Engineer: The target is a Rieske domain-containing protein from Cohnella: MSEQWNRHEVCAEGELLPGMRKVITIRKQEVVVLNVDGQLYAIQNRCPHMGVPLEYGAVCGTMVPSEPGSHVYGCHNMIIKCPLHGWEYSLESGQNIFALEKVKIRTYKVNVDDNTVYVLTPIR

The starting antibody Fv, numbered sequentially along each chain, is: VH: EVQLQQSGAELVRPGASVKLSCTASGFTLSDYFIHWVKQRPEQGLEWIGRIHAGDGLLRYAPKFQDKATITADTSSNTAYLQLSSLTSEDTAVYYCTRMDSSRKTRDDYWGQGTTLTVSS VL: DIQMTQTTSSLSASLGDRVTISCRASQDISKYLNWYQQKPDGTVKLLIYYTNKLYSGVPSRFSGSGSGTDYSLTISNLEQEDIATYFCQQFFSRNLTFGGGTKVEIK

Predicted complex (target, then binder):
Amino acid sequence: MSEQWNRHEVCAEGELLPGMRKVITIRKQEVVVLNVDGQLYAIQNRCPHMGVPLEYGAVCGTMVPSEPGSHVYGCHNMIIKCPLHGWEYSLESGQNIFALEKVKIRTYKVNVDDNTVYVLTPIR
Amino acid sequence: EVQLQQSGAELVRPGASVKLSCTASGFTLSDYFIHWVKQRPEQGLEWIGRIHAGDGLLRYAPKFQDKATITADTSSNTAYLQLSSLTSEDTAVYYCTRMDSSRKTRDDYWGQGTTLTVSS
Amino acid sequence: DIQMTQTTSSLSASLGDRVTISCRASQDISKYLNWYQQKPDGTVKLLIYYTNKLYSGVPSRFSGSGSGTDYSLTISNLEQEDIATYFCQQFFSRNLTFGGGTKVEIK
């Protein structure tokens, strides 16, 4: 019936409009919450590469696999780029976009209830 | 069928405390936020705060942080508002409500109100 | 806290009139505003949510509009049952606030 989640309060829904970001701390870890075209995402704020805050990363698309000699842009607004060296992570899965890297960022579920944005973490 | 039934009128002396109740029927309280709202005579509505009965999430308006205590008992399907150190400023009608303060409000239910009179 | 101001505390109108009630927020609330009706017996009902969305069961003579800091509720054809006090309420902030109310009477 009820899912076993701790809810961590972020802000009112209206305080996180499209294009806005908020950083909160959960168990000593910074989490950035992003509103990307009305879709809410929550990811760890620390880029694994050099530890820079992902809250300053650009949200964009990326070049996706295509025919040799071709460049295809896709995944618009599904990717966040680390601001230092441009490493790309999926906002949904946290996976580094280039398979050569075994680096993943943590993602969190987001819930809006009674005009309040929450980040969810598992109850043990 | 969904109802919020509030406790009856109260007449109390200054300095005392009172605990008002709000019993839900037609829905399970533990799934929802219950809000409390104050209305002084000839005045507007003031939001006091809210509780999620299922996980205890609480928020109070700053004005009421030291005046009000909101609790819930899921076994009796009842939310409570306790007011302490009563003064004449606490004389009001108090409403409980299952209001969804969001863009997607679909079900808004109010109790009938409880009149509290603080008189020496 | 976001202050909600309804400068008109009461008004009198005739049956059939178009009545407009104004509400101003102390800051931009991005249409996060509801309208409530309180009947003389104390009954409180939601009329309009998120500026202009009609709540279930509310007559279509009620409508809402506005943006930024300025909002209004309109009753297109005032009826006897519309004698009530009307409150705006912002939900942009987690600390909800109401306007002071506008009492509508039949003249």

Analyst: Every structure and outcome here is a computed prediction, with no lab measurement behind it.

Engineer: Would heavy-chain Asp55→Arg with light-chain Arg94→Lys make the antibody bind any differently?

Analyst: Yes, it is predicted to bind much more weakly. In the parent sequence, Asp55 in CDR-H2 forms a salt bridge with target Arg7. Arg94 in CDR-L3 pairs with target Glu9 and lies against Cys11 and Ala12. The variant cannot be placed reliably, so its contacts are unknown. An arginine facing Arg7 would plausibly be repelled, but this trial cannot separate the two replacements. Neither is kept.

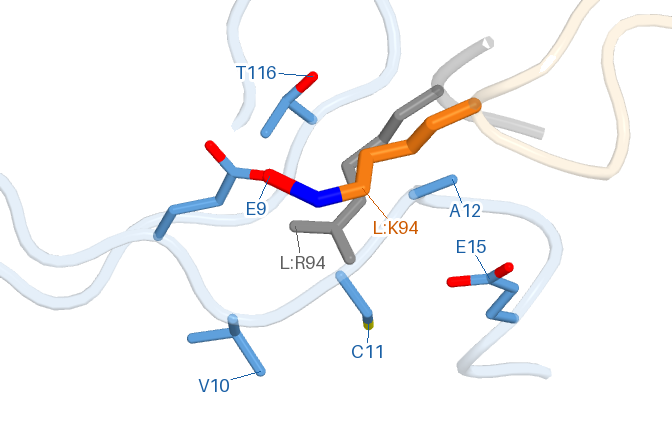
Light-chain Arg94→Lys near target Glu9, Cys11 and Ala12, with the old side chain gray, the new one orange and target residues blue. These views use one predicted model apiece and draw its polar contacts as dashes; the text follows the consensus of the predictions, so the two can differ.

Engineer: Does heavy-chain Asp55→Gln alone bring about stronger binding?

Analyst: No, predicted binding weakens sharply, so Asp55 stays. Glutamine can make hydrogen bonds but lacks the charge for a salt bridge with target Arg7. No dependable bound structure emerges, though the result suggests that the negative charge matters here.

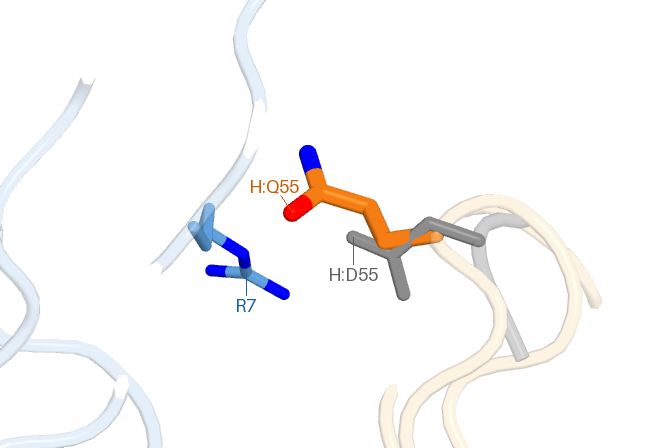
Heavy-chain Asp55→Gln beside target Arg7, with the variant laid onto the parent's pose.

Engineer: Does heavy-chain Arg59→Gln tend to improve or spoil binding?

Analyst: It tends to spoil it in the prediction, and is dropped. Arg59 in CDR-H2 forms a salt bridge with Glu9, on a target strand. The variant's placement is uncertain, but losing that charge pair is a reasonable explanation.

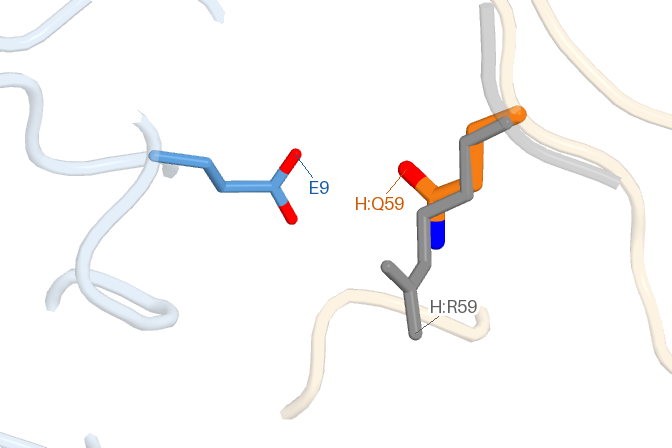
Heavy-chain Arg59→Gln beside target Glu9.

Engineer: Suppose heavy-chain Asp100→Tyr and Ser101→Leu are introduced together. What happens to binding?

Analyst: It is expected to improve, and both CDR-H3 replacements join the parent sequence. Asp100 sits close to target Asp114, putting two negative charges together. Tyr100 instead rests against target Asp113 and Asp114, hydrogen bonding to the former and to the backbone of the latter.

Leu101 trades serine's side-chain hydrogen bond to Asp114 for packing, while its backbone still bonds to target Asp114 and Asn115. Relief of repulsion and added packing may both help, but neither replacement can take the credit alone.

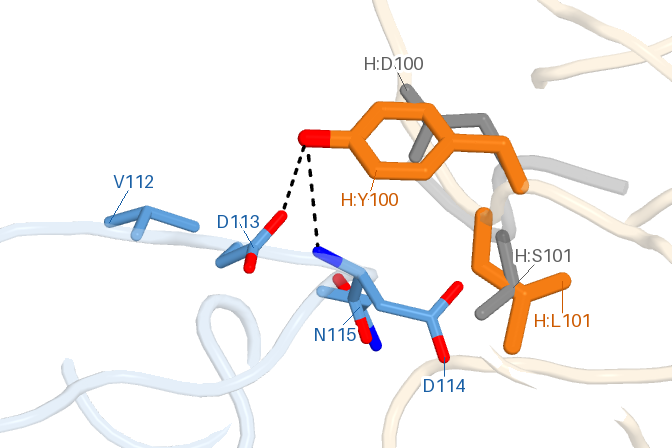
Heavy-chain Asp100→Tyr and Ser101→Leu with target Asp113, Asp114 and Asn115.

Engineer: Is it correct to say that heavy-chain Phe33→Tyr outperforms this parent sequence?

Analyst: Yes, its modelled binding is stronger, and it is carried forward. Phe33 in CDR-H1 lies against target Asp113 and Asp114. Tyrosine keeps the Asp114 contact, and its added hydroxyl allows hydrogen bonds to target Glu9 and Tyr118.

Heavy-chain Leu57 also gains contact with Glu9. Meanwhile, heavy-chain His35 loses its hydrogen bond to Asp114, heavy-chain Arg59 its salt bridge to Glu9, and light-chain Tyr32 its contact with target Glu13. The new interactions apparently outweigh those losses.

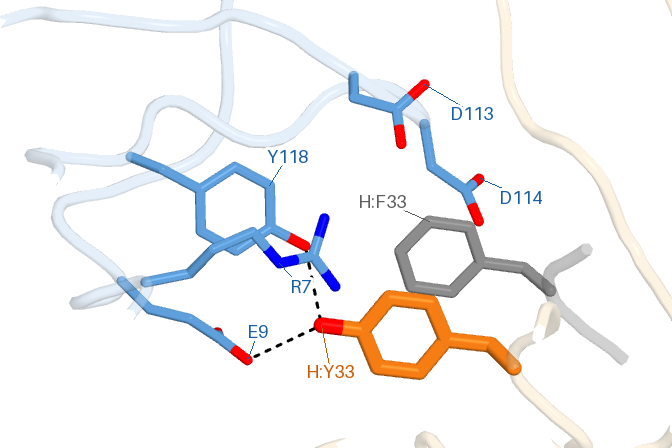
Heavy-chain Phe33→Tyr among target Glu9, Asp113, Asp114 and Tyr118.

Engineer: Would heavy-chain Leu101→Tyr leave binding any different?

Analyst: No, it is predicted to be essentially the same, so Leu101 remains. Both residues use their backbone to hydrogen bond with target Asp114 and Asn115, which may explain the tolerance. Leucine's packing, now against Asn115, disappears, as does the bond from heavy-chain Tyr100 to the Asp114 backbone. Light-chain Tyr32 regains contact with target Glu13.

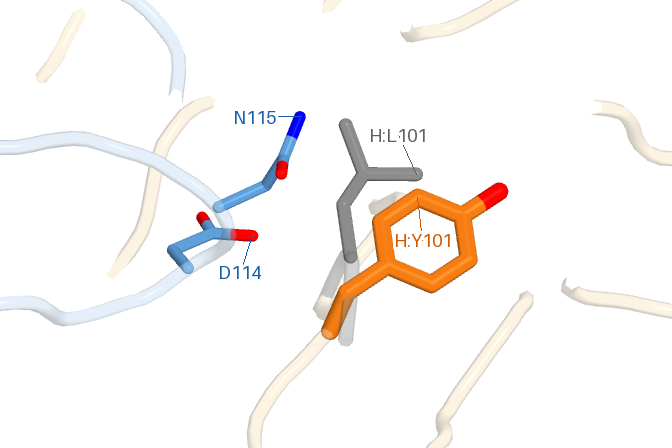
Heavy-chain Leu101→Tyr beside target Asp114 and Asn115.

Engineer: Does heavy-chain Asp55→Glu strengthen binding?

Analyst: No, computed binding matches the parent sequence, which keeps Asp55. Glutamate preserves the salt bridge with target Arg7, and its longer side chain adds packing there without evident benefit. Glutamine is similar in size yet fared far worse in the earlier parent, which points to charge as more important than length.

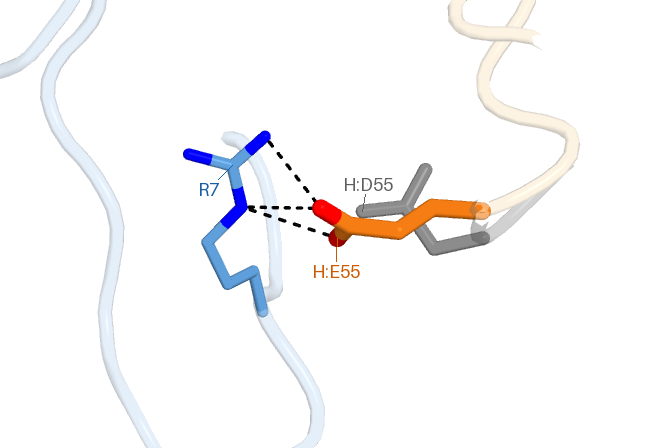
Heavy-chain Asp55→Glu beside target Arg7.

Engineer: Do light-chain Phe91→Gly and Arg94→Gly together tend to improve or spoil binding?

Analyst: They are predicted to spoil it badly, and both are discarded. Phe91 in CDR-L3 presses against target Asn115 and hydrogen bonds to it through the backbone. Arg94 pairs with target Glu9 and covers Cys11 and Ala12. The variant has no trustworthy bound arrangement. Glycines remove both side chains and may loosen the loop, but their separate effects are unknown.

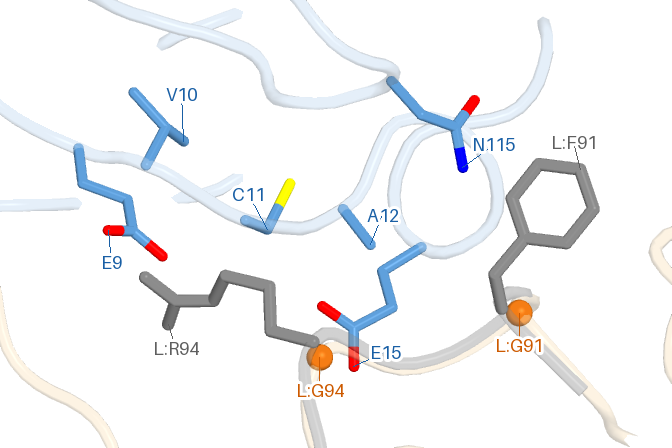
Light-chain Phe91→Gly and Arg94→Gly with target Glu9, Cys11, Ala12 and Asn115.

Engineer: Suppose light-chain Arg94→Leu goes in alone. What happens?

Analyst: Predicted binding improves, and Leu94 enters the parent sequence. It gives up arginine's salt bridge but nestles against target Glu9, Cys11, Ala12 and Thr116. Heavy-chain Arg59 recovers its own salt bridge with Glu9, while heavy-chain Tyr33 and Leu57 lose their contacts with that residue. A branched nonpolar side chain seems to suit this strand surface, with another arginine available to pair with the acid.

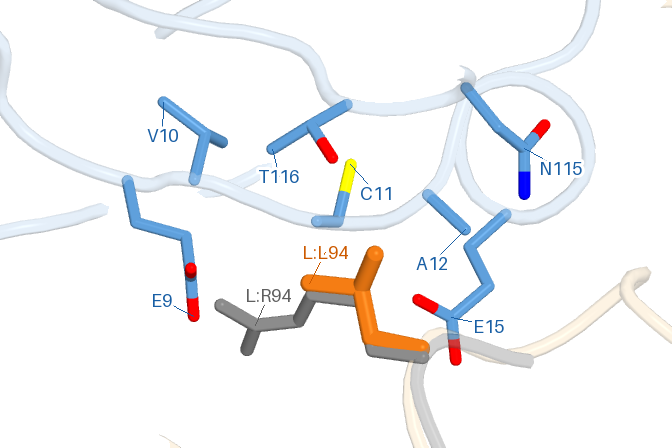
Light-chain Arg94→Leu with target Glu9, Cys11, Ala12 and Thr116.

Engineer: Is it correct that heavy-chain Leu57→Met with Arg103→Asn outperforms the parent sequence?

Analyst: No, it underperforms in the prediction and is set aside. Leu57 in CDR-H2 rests on target Arg7 and Tyr118, whereas methionine only grazes Arg7 and Glu9. Arg103 in CDR-H3 forms a salt bridge with Glu13 in a target helix, which the shorter, neutral asparagine hardly reaches. Either loss, or both, could be responsible.

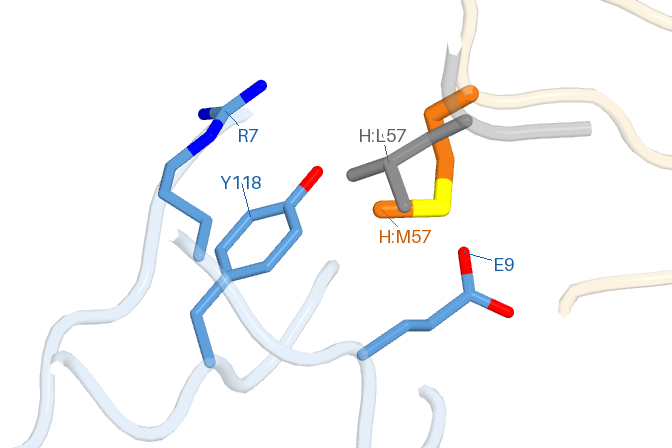
Heavy-chain Leu57→Met near target Arg7, Glu9 and Tyr118.

Engineer: Would heavy-chain Tyr33→Phe with light-chain Phe91→Gln change binding?

Analyst: Yes, modelled binding is far weaker, so the parent sequence stands. Phenylalanine lacks the hydroxyl that links Tyr33 to target Tyr118, and glutamine lacks the ring that Phe91 sets against target Asn115. The variant's structure is too uncertain to show what takes their place, and this trial alone cannot divide the blame.

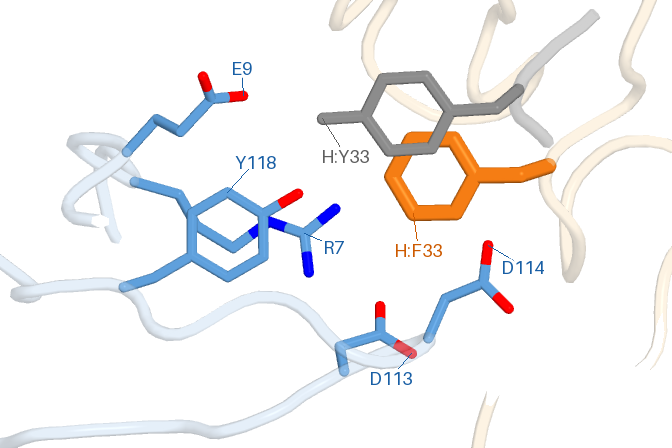
Heavy-chain Tyr33→Phe near target Glu9, Asp114 and Tyr118.

Engineer: Does heavy-chain Tyr100→Arg with light-chain Phe92→Arg bring about stronger binding?

Analyst: No, expected binding is on par with the parent sequence, and neither is adopted. Arg100 forms a salt bridge with target Asp113, replacing tyrosine's hydrogen bond there and its packing against Asp114. In CDR-L3, Phe92 contacts target Gly14 and Glu15, while Arg92 keeps only Gly14 and adds a hydrogen bond to its backbone. Each exchange may be neutral, or one may offset the other.

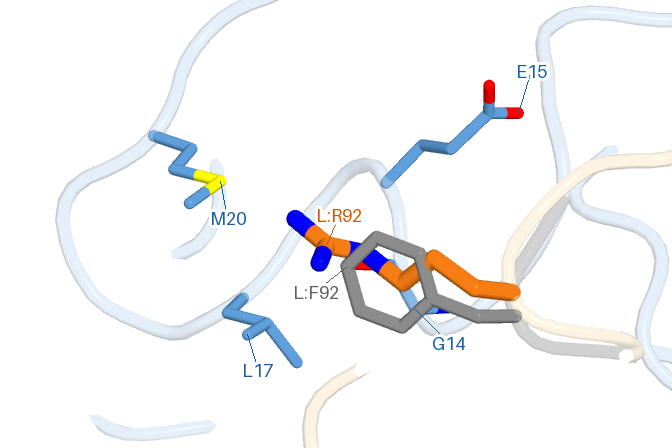
Light-chain Phe92→Arg near target Gly14 and Glu15.

Engineer: Does light-chain Phe91→Gln by itself tend to improve or spoil binding?

Analyst: It tends to spoil predicted binding, so Phe91 stays. The backbone hydrogen bond to target Asn115 survives, but the packing is gone. Heavy-chain Tyr100 also loses its contacts with target Asp113 and Asp114, and heavy-chain Leu101 swaps its backbone bond to Asp114 for packing. Heavy-chain Tyr33 regains a bond to target Glu9.

The ring may therefore help position CDR-H3 as well as cover Asn115. The decline is smaller than with Tyr33→Phe included, again supporting a role for that hydroxyl.

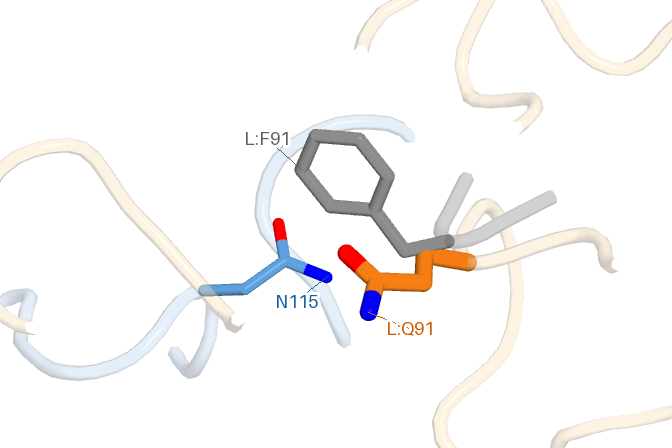
Light-chain Phe91→Gln beside target Asn115.

Engineer: Suppose the replacement is light-chain Phe91→Tyr. What happens then?

Analyst: Little change in binding is predicted, and Phe91 is retained. Tyrosine preserves both the backbone hydrogen bond and the packing against target Asn115. Set beside glutamine, this suggests that the aromatic ring is the useful feature.

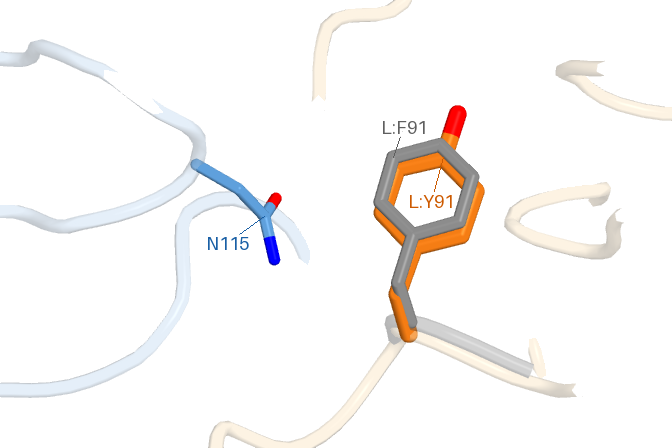
Light-chain Phe91→Tyr beside target Asn115.

Engineer: Which design comes out best overall?

Analyst: The one carrying heavy-chain Phe33→Tyr, Asp100→Tyr and Ser101→Leu, plus light-chain Arg94→Leu. Its predicted binding is far better than the starting design's, with moderate confidence in the modelled interface. Its sequence is: VH: EVQLQQSGAELVRPGASVKLSCTASGFTLSDYYIHWVKQRPEQGLEWIGRIHAGDGLLRYAPKFQDKATITADTSSNTAYLQLSSLTSEDTAVYYCTRMYLSRKTRDDYWGQGTTLTVSS VL: DIQMTQTTSSLSASLGDRVTISCRASQDISKYLNWYQQKPDGTVKLLIYYTNKLYSGVPSRFSGSGSGTDYSLTISNLEQEDIATYFCQQFFSLNLTFGGGTKVEIK

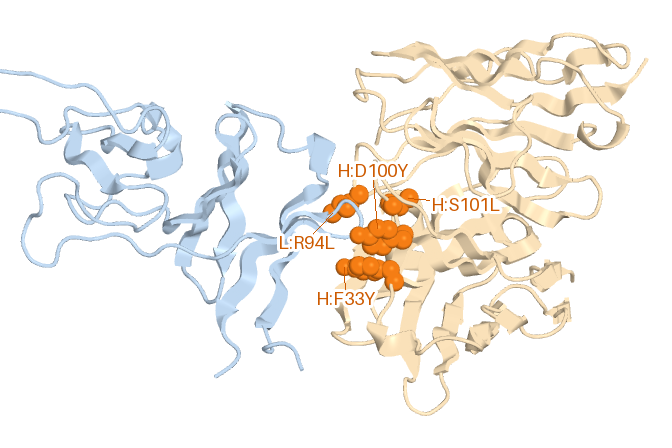
The whole final complex, with the target pale blue, the binder pale orange and side chains that differ from the start as orange spheres.

Engineer: What does this target want from a binder?

Analyst: The predictions favor matched charges combined with close packing. On the heavy chain, they favor aspartate or glutamate at 55 for target Arg7, arginine at 59 for target Glu9, and tyrosine at 33 for target Tyr118. Facing target Asp113 to Asn115, they favor tyrosine, or possibly arginine, at 100, with leucine or tyrosine at 101 bonding through its backbone. Heavy-chain Arg50 and His52 also make polar contacts but are untested.

On the light chain, they favor an aromatic ring at 91 against target Asn115, and leucine at 94 against target Glu9, Cys11, Ala12 and Thr116.

They argue against neutralizing heavy-chain 55 or 59, or removing the ring at light-chain 91. On evidence from paired replacements only, they also discourage an acid at heavy-chain 100, arginine at heavy-chain 55, giving up heavy-chain Leu57 and Arg103 together, and glycines at light-chain 91 and 94.